Mutating a nanobody against an AsnC family transcriptional regulator

A proline, set in a loop just beyond the end of a helix, marked the binding site on the target, an AsnC family transcriptional regulator from Chloroflexota. The binder was a nanobody of 112 residues. All structures and effects on binding reported here were computed, and none was measured.

Target sequence: MIHTTPKLSSFGNCTRSLQMPTKAFILIEVQVGRANQVAGSLRLLPEVSSAEVVTGTFDIIASIEVSNMAAMADLVTSQMQSIRGVIKTITCVTAG

Starting nanobody: EVQLVESGGGLVQAGGSLRLSCVASGITLRGDHLAWYRQPPGNERDWVATIDDDGTYYADSVKGRFTVSRDNAKNTLYLQMNSLEPEDTATYYCWDGENRIWGQGTLVTVSS

Modelled complex:
């Protein structure tokens, strides 16, 4: 979960490290006819900053921000892949 | 000036119950996607429950014990928490997916 939006990073504490969010793009394949429903479900998750239905090999590209890589894996595995209609995801962590 | 304000948190003994409320101001809560998350001390914020147009959904750890509901006339989201366990100790936050905003949080402490 992102602690950097409402509380962790906004605290301004010099004695603790400020954790920078990790950004990624998730490429999502969905069952035929479910792209709009899955994109809508993704957009409602607080870690998802955008989800767009696209043409091409994948059906949706989602932008996410999480506090660290462990949180990213949990989001993808526990929440994104569990949305009905999701077939496959590929996680593309930003290289800089 | 959009706000979500949680209330109803407090100290409760294991096995007890609490009802949390989340009142919206400056917006009308949509019935599409409203959720409760919780952040245990020293841990990340975890999903608890969701209410949307299709129904209600719960994390496995709270299924059967917690009930999410809403009253659109009062612009309020609720979380009824029964059979509370020490592991339920956390700050609880409401989330409005349509407007992508968090509440301020309300602390629930469950003592054994």
């Amino acid at each position: 979960m992102i602690h950097t939006t409402p509380k962790l990073s906004s605290f301004g504490n010099c004695t603790r490290s400020l954790q920078m969010p990790t950004k990624a793009f998730i490429l999502i394949e969905v069952q035929v006819g479910r792209a709009n429903q899955v994109a809508g479900s993704l957009r409602l998750l607080p870690e998802v900053s955008s989800a767009e239905v696209v043409t091409g090999t994948f059906d949706i590209i989602a932008s996410i921000e999480v506090s660290n890589m462990a949180a990213m894996a949990d989001l993808v595995t526990s929440q994104m892949q569990s949305i009905r209609g999701v077939i496959k995801t590929i996680t593309c962590v930003t290289a800089g | 000036e959009v706000q979500l304000v949680e209330s109803g948190g407090g100290l409760v003994q294991a096995g007890g119950s609490l009802r949390l409320s989340c009142v919206a101001s400056g917006i009308t809560l949509r019935g599409d996607h409203l959720a409760w998350y919780r952040q245990p001390p020293g841990n990340e914020r975890d999903w608890v429950a969701t209410i949307d147009d299709d129904g209600t959904y719960y994390a496995d750890s709270v299924k059967g014990r917690f009930t999410v509901s809403r009253d659109n006339a009062k612009n309020t989201l609720y979380l009824q928490m029964n059979s509370l366990e020490p592991e339920d100790t956390a700050t609880y936050y409401c989330w409005d997916g349509e407007n992508r905003i968090w509440g301020q949080g309300t602390l629930v402490t469950v003592s054994s």

Residues were numbered sequentially along each chain, without an antibody numbering scheme. In the starting model, the target's P46 lay against the nanobody's framework residues Y37 and W102 and against W95 of CDR3. W95 also touched the target's L45 and hydrogen-bonded to the backbone of L44, while R100 of CDR3 bonded to the backbone of R43, L45, P46 and V48. Binder H33, in CDR1, rested on target L44, and framework E44 hydrogen-bonded to target S67 and N68. A script chose the mutations. Each variant was built on and compared with the template, meaning the best design up to that point, initially the starting nanobody.

The first variant carried R100I in CDR3, and the predicted effect was strongly negative. The arginine had hydrogen-bonded to the target backbone from R43 to V48, and without it the complex could not be modelled reliably. Carbonyl groups exposed at the end of a helix are good partners for a guanidinium group, and isoleucine offered no side-chain donor to take its place.

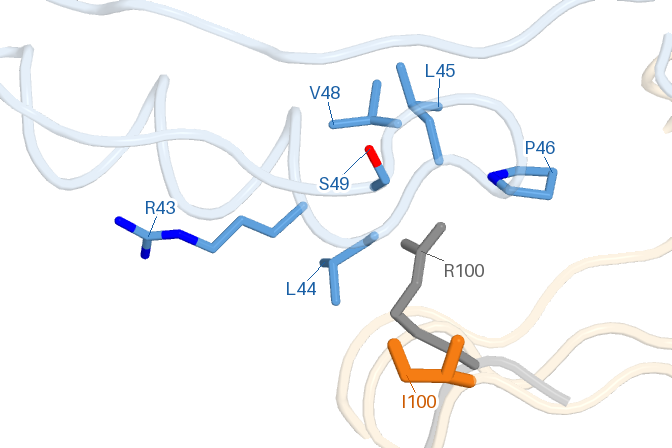
R100I near target R43, L45, P46 and V48, with the old side chain in gray, the new one in orange and the target's residues in blue. Throughout, dashed lines are the polar contacts of just the one model drawn; only those that persist from model to model count as bonds in the text.

Combining H33W in CDR1 with R100N also had a large negative predicted effect. No dependable binding mode remained. Tryptophan was much bulkier than the histidine that had rested on target L44, and asparagine, although a hydrogen-bond donor, lacked the reach and charge of arginine. Either change could have been responsible.

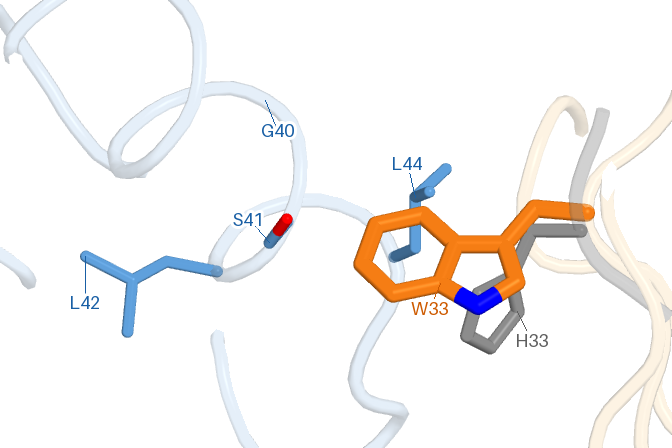
H33W beside target G40, S41, L42 and L44.

For the CDR3 pair W95Y and G97V, the predicted effect was sharply negative. W95 had both covered target L45 and P46 and bonded to the L44 backbone, whereas G97 had only grazed R43 and L44. The variant's position on the target was uncertain, so neither the altered ring nor the added bulk at 97 could be singled out.

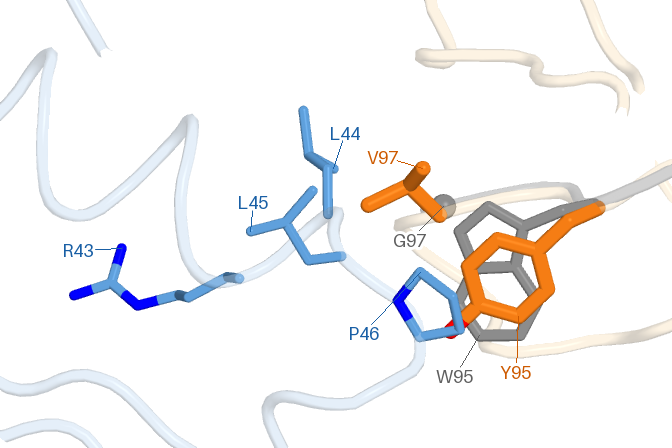
W95Y and G97V with target R43 to P46.

W95F was then tested alone, with a strongly negative predicted effect. Phenylalanine kept an aromatic ring, yet the model no longer placed the nanobody with any certainty. The smaller ring lacked the indole NH, the likely donor to the target's L44 backbone, and offered less surface to L45 and P46. Aromatic character by itself was evidently insufficient.

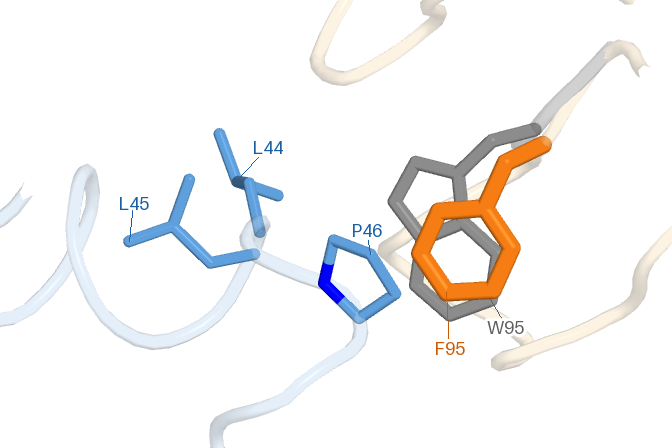
W95F next to target L44, L45 and P46.

A large negative effect was predicted for H33L with G97I. Leucine was a chemically reasonable partner for target L44, which the histidine had touched, but no trustworthy complex emerged to show such a contact. Isoleucine may have crowded the spot where glycine had skimmed R43 and L44, although the pairing left this unproven.

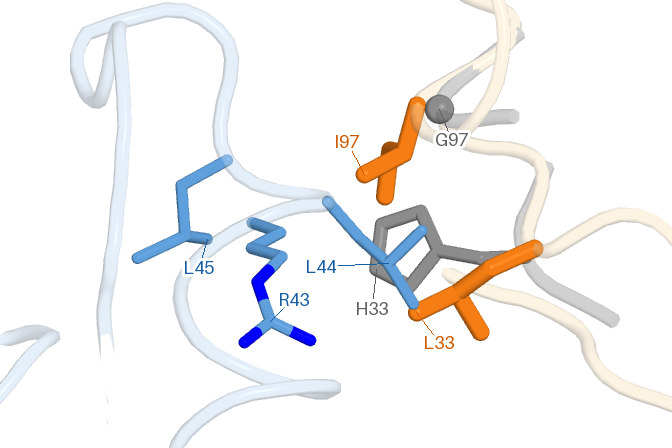
H33L and G97I alongside target R43, L44 and L45.

The next variant carried A59T in CDR2, and its predicted effect was positive. Alanine had made no lasting contact, whereas threonine hydrogen-bonded to target D74, a natural use of a hydroxyl facing a carboxylate. Elsewhere, binder W47 came to lie against D74 and binder D54 formed a salt bridge with target R84. The new bond may have helped to seat this side of the nanobody. This variant became the template, and in it the backbone bonding of R100 was confined to target R43.

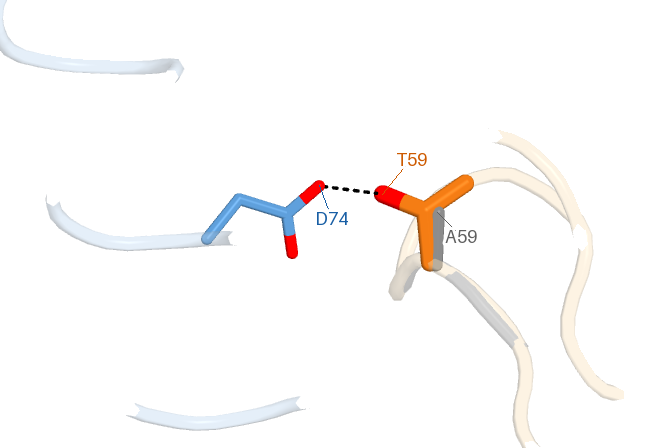
A59T beside target D74.

D54E in CDR2 and W95A together had a strongly negative predicted effect, and the binding geometry became unresolved. Glutamate preserved the charge that had paired with target R84, though on a longer side chain. Alanine removed the whole ring that had covered P46 and bonded to the L44 backbone. Given the result for W95F, that loss was probably enough to account for the outcome.

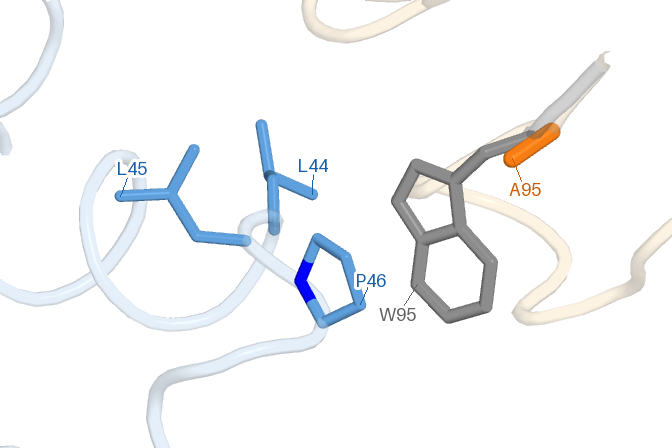
W95A with target L44, L45 and P46.

When D54E was paired with G97Q, the predicted effect was again heavily negative. W95 was intact this time, but the model still gave no reliable placement. The longer acid might have fitted target R84 poorly, or glutamine might have found no room where glycine had brushed L44. The two explanations could not be separated.

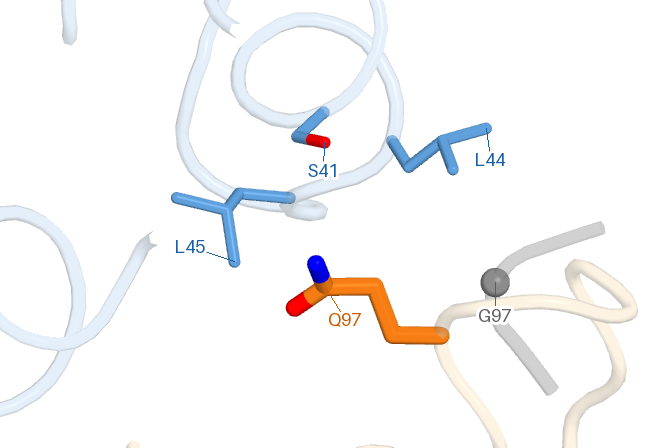
G97Q near target S41, L44 and L45.

R100M produced a large negative predicted effect. Methionine resembled arginine in being long and flexible, but it could not replace the hydrogen bond to the target's R43 backbone, and no convincing complex formed. Together with R100I, this suggested that the position depended on the charged, hydrogen-bonding tip of arginine.

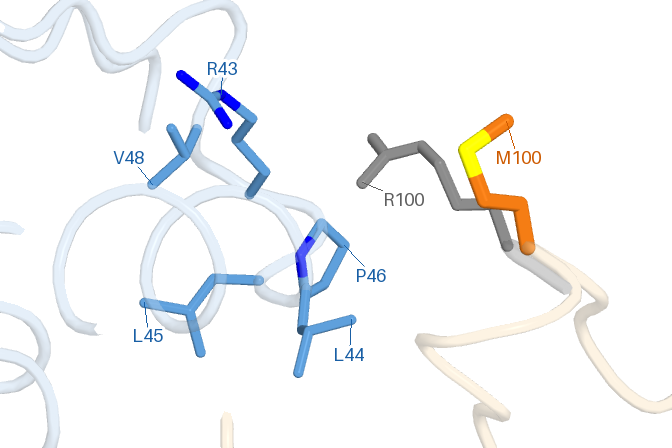
R100M beside target R43 to P46 and V48.

For H33M in CDR1 with Y57L in CDR2, the predicted effect was strongly positive. Both positions kept the partners they had in the template: methionine lay against target L44 and L45, as histidine had, and leucine replaced tyrosine against S82. Binder E98 also gained a contact with L44. A flexible, nonpolar methionine plausibly suited the leucines better than a polar ring, but the largely unchanged contacts did not explain the size of the gain or show which mutation supplied it. Both were carried forward in the new template.

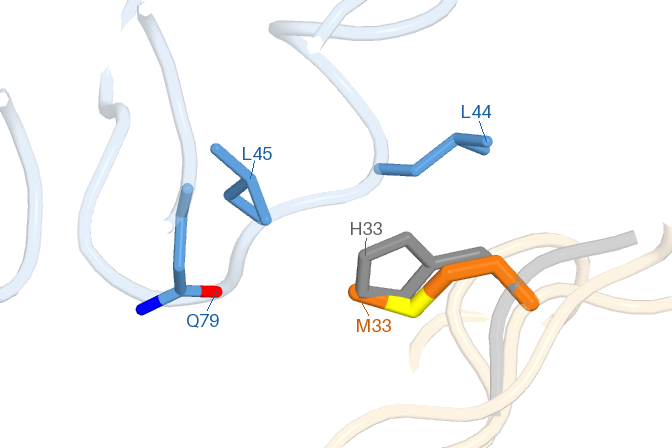
H33M with target L44, L45 and Q79.

The neighbouring CDR3 mutations G97R and E98Q had a predicted effect that was large and negative. Glycine had lightly touched target L44 and glutamate had rested against it, but the variant could not be positioned with confidence. The pair added bulk and made the loop more positively charged near target R43, and either might have been unfavorable.

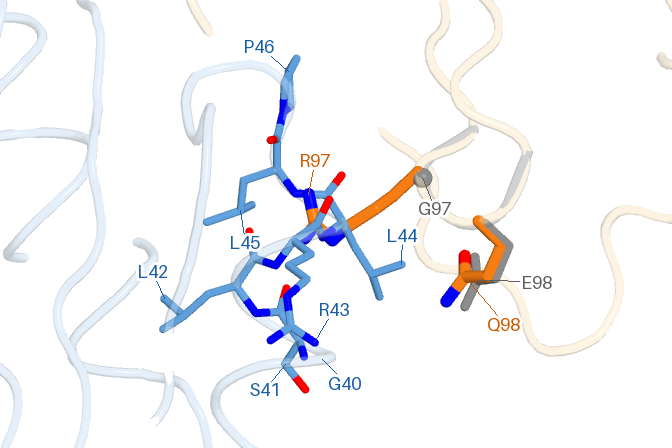
G97R and E98Q along target G40 to P46.

With W95F and G97F, the predicted effect was steeply negative. The tryptophan's bond to the target's L44 backbone and its contact with P46 gave way to an ill-defined complex. W95F had been damaging alone on an earlier template, and a second aromatic ring, in place of the glycine near L44, did not compensate.

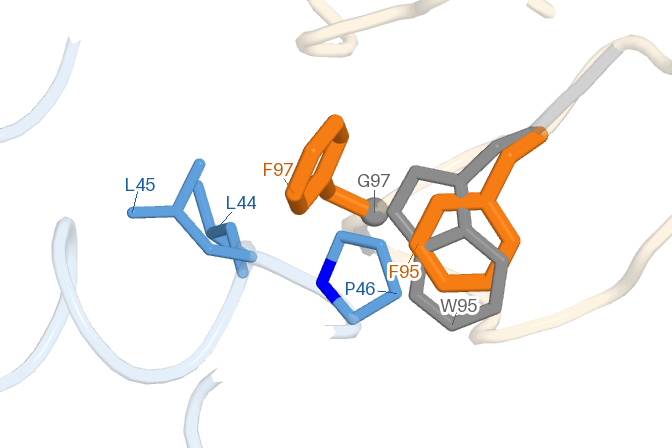
W95F and G97F next to target L44, L45 and P46.

T50I in CDR2 was combined with G97L, for a strongly negative predicted effect. The original residues had made only glancing contacts, T50 with target Q79 and G97 with L44, so lost contacts hardly explained why no reliable arrangement was found. Glycine may have been needed for the shape or close approach of CDR3, but an unfavorable isoleucine near the polar Q79 was also possible.

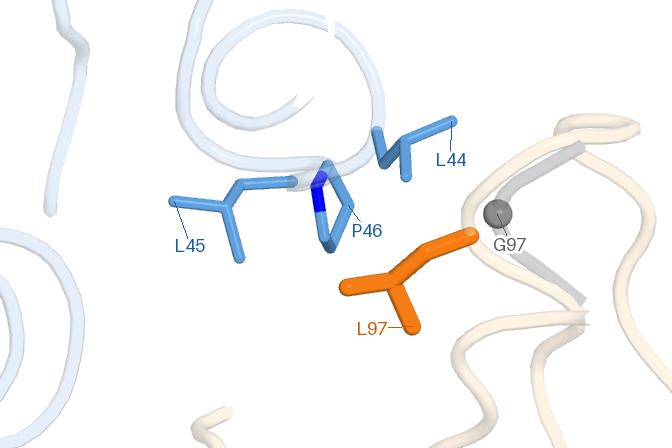
G97L beside target L44, L45 and P46.

R100I was tested again on the current template, where its predicted effect was strongly negative. With the hydrogen bond to the target's R43 backbone removed, the nanobody once more lacked a well-defined position. The improvements in CDR1 and CDR2 had not made the arginine dispensable.

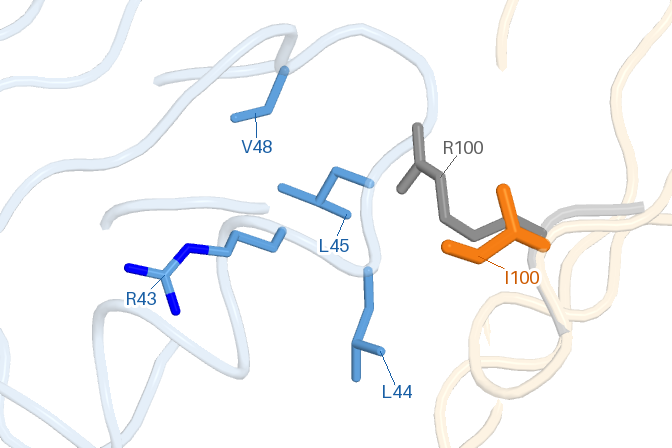
R100I near target R43, L44, L45 and V48.

A large negative predicted effect followed from M33Y with W95G. A rigid ring replaced the methionine against target L44 and L45, and glycine left no side chain to cover P46 or bond to the L44 backbone. The resulting complex was too uncertain to interpret. Loss of the tryptophan was the likelier cause, so little was learned about tyrosine at 33.

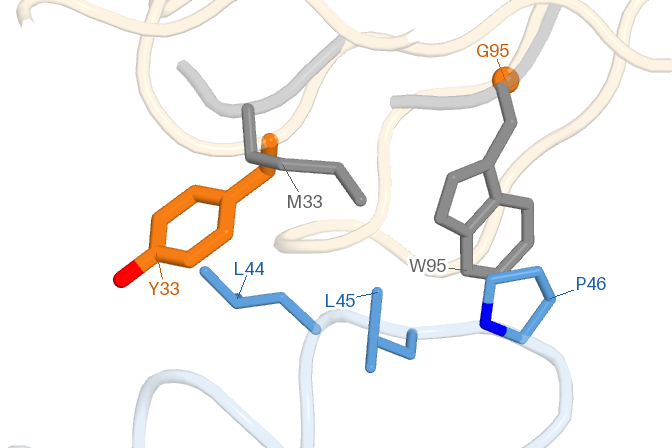
M33Y and W95G with target L44, L45 and P46.

The single CDR2 mutation L57S had a strongly negative predicted effect. Here the complex could still be modelled: leucine had rested on target S82, whereas serine lost that contact and only grazed S78. Although these target residues were polar, a small hydroxyl side chain was no substitute. The position appeared to need enough bulk to reach the helix, which both leucine and the original tyrosine had provided.

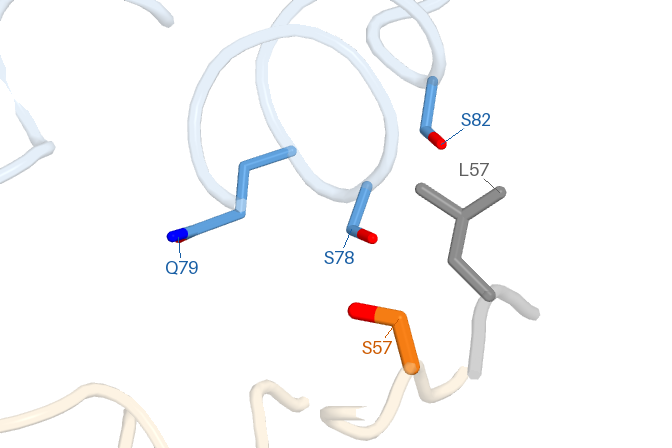
L57S beside target S78, Q79 and S82.

D32N in CDR1 and T50R in CDR2 together gave a positive predicted effect. Threonine had scarcely reached target Q79, while arginine lay along it and hydrogen-bonded to both Q79 and S82. A long side chain ending in donors was well suited to this polar helix face. Position 32 made no persistent contact as either aspartate or asparagine. The contacts therefore pointed to T50R, although it was not tested alone and removing the charge at 32 may have contributed. The template took on both mutations.

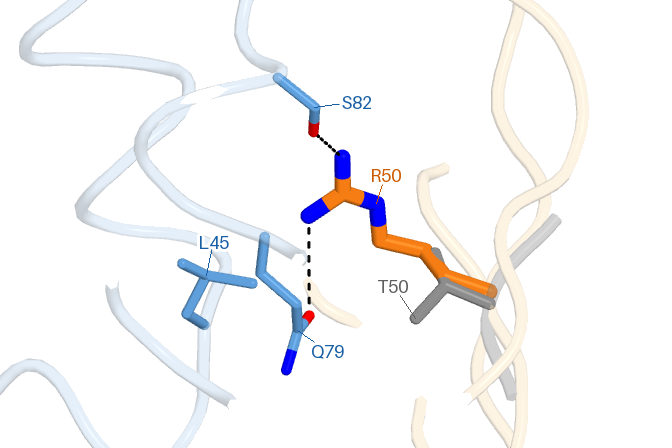
T50R with target L45, Q79 and S82.

For L57R with R100Y, the predicted effect was severely negative. The mutations replaced the leucine against target S82 and the arginine bonded to the R43 backbone, and no credible binding mode was obtained. Tyrosine had a donor but no positive charge. Because every earlier replacement of R100 had ended similarly, the result said little about arginine at 57.

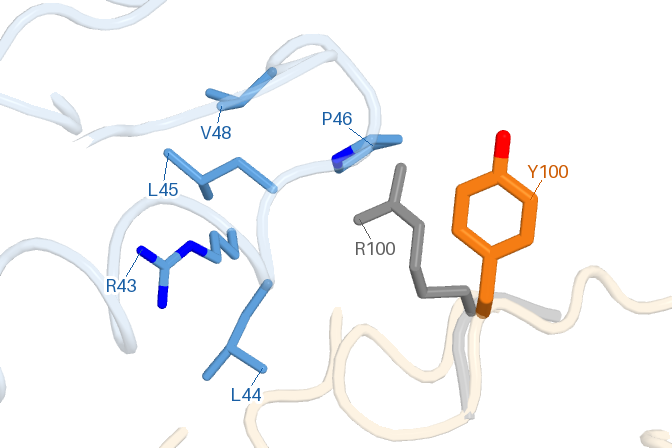
R100Y next to target R43 to P46 and V48.

M33F was combined with R50Q, and the predicted effect was negative. The nanobody adopted a different orientation. Phenylalanine lay against target Q37, G40, S41 and L44, where methionine had touched L44 and L45. Glutamine at 50 rested on L44, and the arginine's hydrogen bonds to Q79 and S82 were gone. The shift could have come from the bulkier ring, the loss of those bonds or both, and the template was retained.

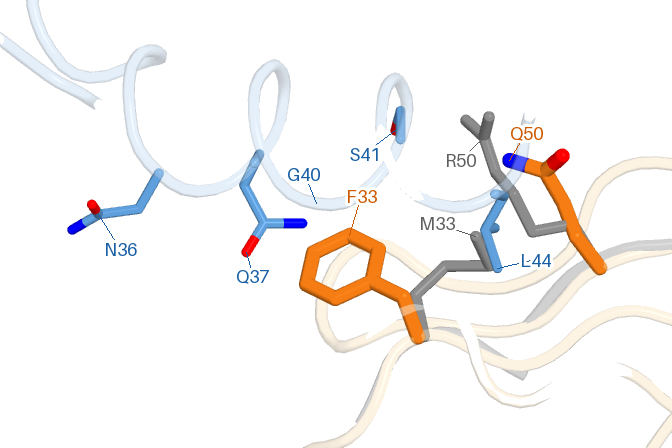
M33F and R50Q with target N36, Q37, G40, S41 and L44.

The best design overall carried D32N, H33M, T50R, Y57L and A59T. Its predicted binding was far better than that of the starting nanobody, and its interface was modelled with confidence.

Final nanobody: EVQLVESGGGLVQAGGSLRLSCVASGITLRGNMLAWYRQPPGNERDWVARIDDDGTLYTDSVKGRFTVSRDNAKNTLYLQMNSLEPEDTATYYCWDGENRIWGQGTLVTVSS

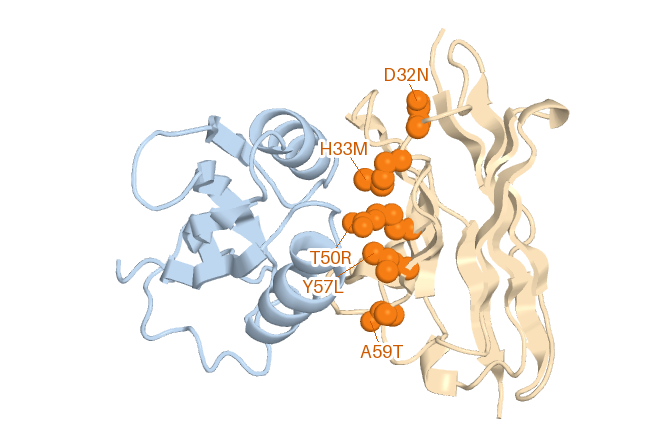
The whole final complex, with the target in pale blue, the nanobody in pale orange and the side chains that differ from the start as orange spheres.

Taken together, the predictions favored a binder that held two parts of this target. At the helix end and loop from R43 to E47, they favored tryptophan at binder position 95, to cover P46 and bond to the L44 backbone, and arginine at 100, to bond to the R43 backbone. Binder Y37 and W102 completed the aromatic surround of P46, with Y37 also hydrogen-bonding to target E47. The target's L44 and L45 were matched by a flexible, nonpolar methionine at 33, with binder E98 also against L44 and framework E44 reaching target S67.

Along the target's D74 to R84 stretch, the predictions favored a hydroxyl at binder position 59 for D74, a long donor such as arginine at 50 for Q79 and S82, and the nonpolar bulk of leucine at 57 against S82. Binder W47 covered D74, S78 and Q79, and aspartate at 54 paired with R84. They argued against replacing W95 or R100, even with similar side chains, and against shrinking 57 to serine. Keeping glycine at 97 and aspartate at 54 and avoiding large aromatic rings at 33 were also favored, though less firmly, because those changes were only tested alongside other mutations.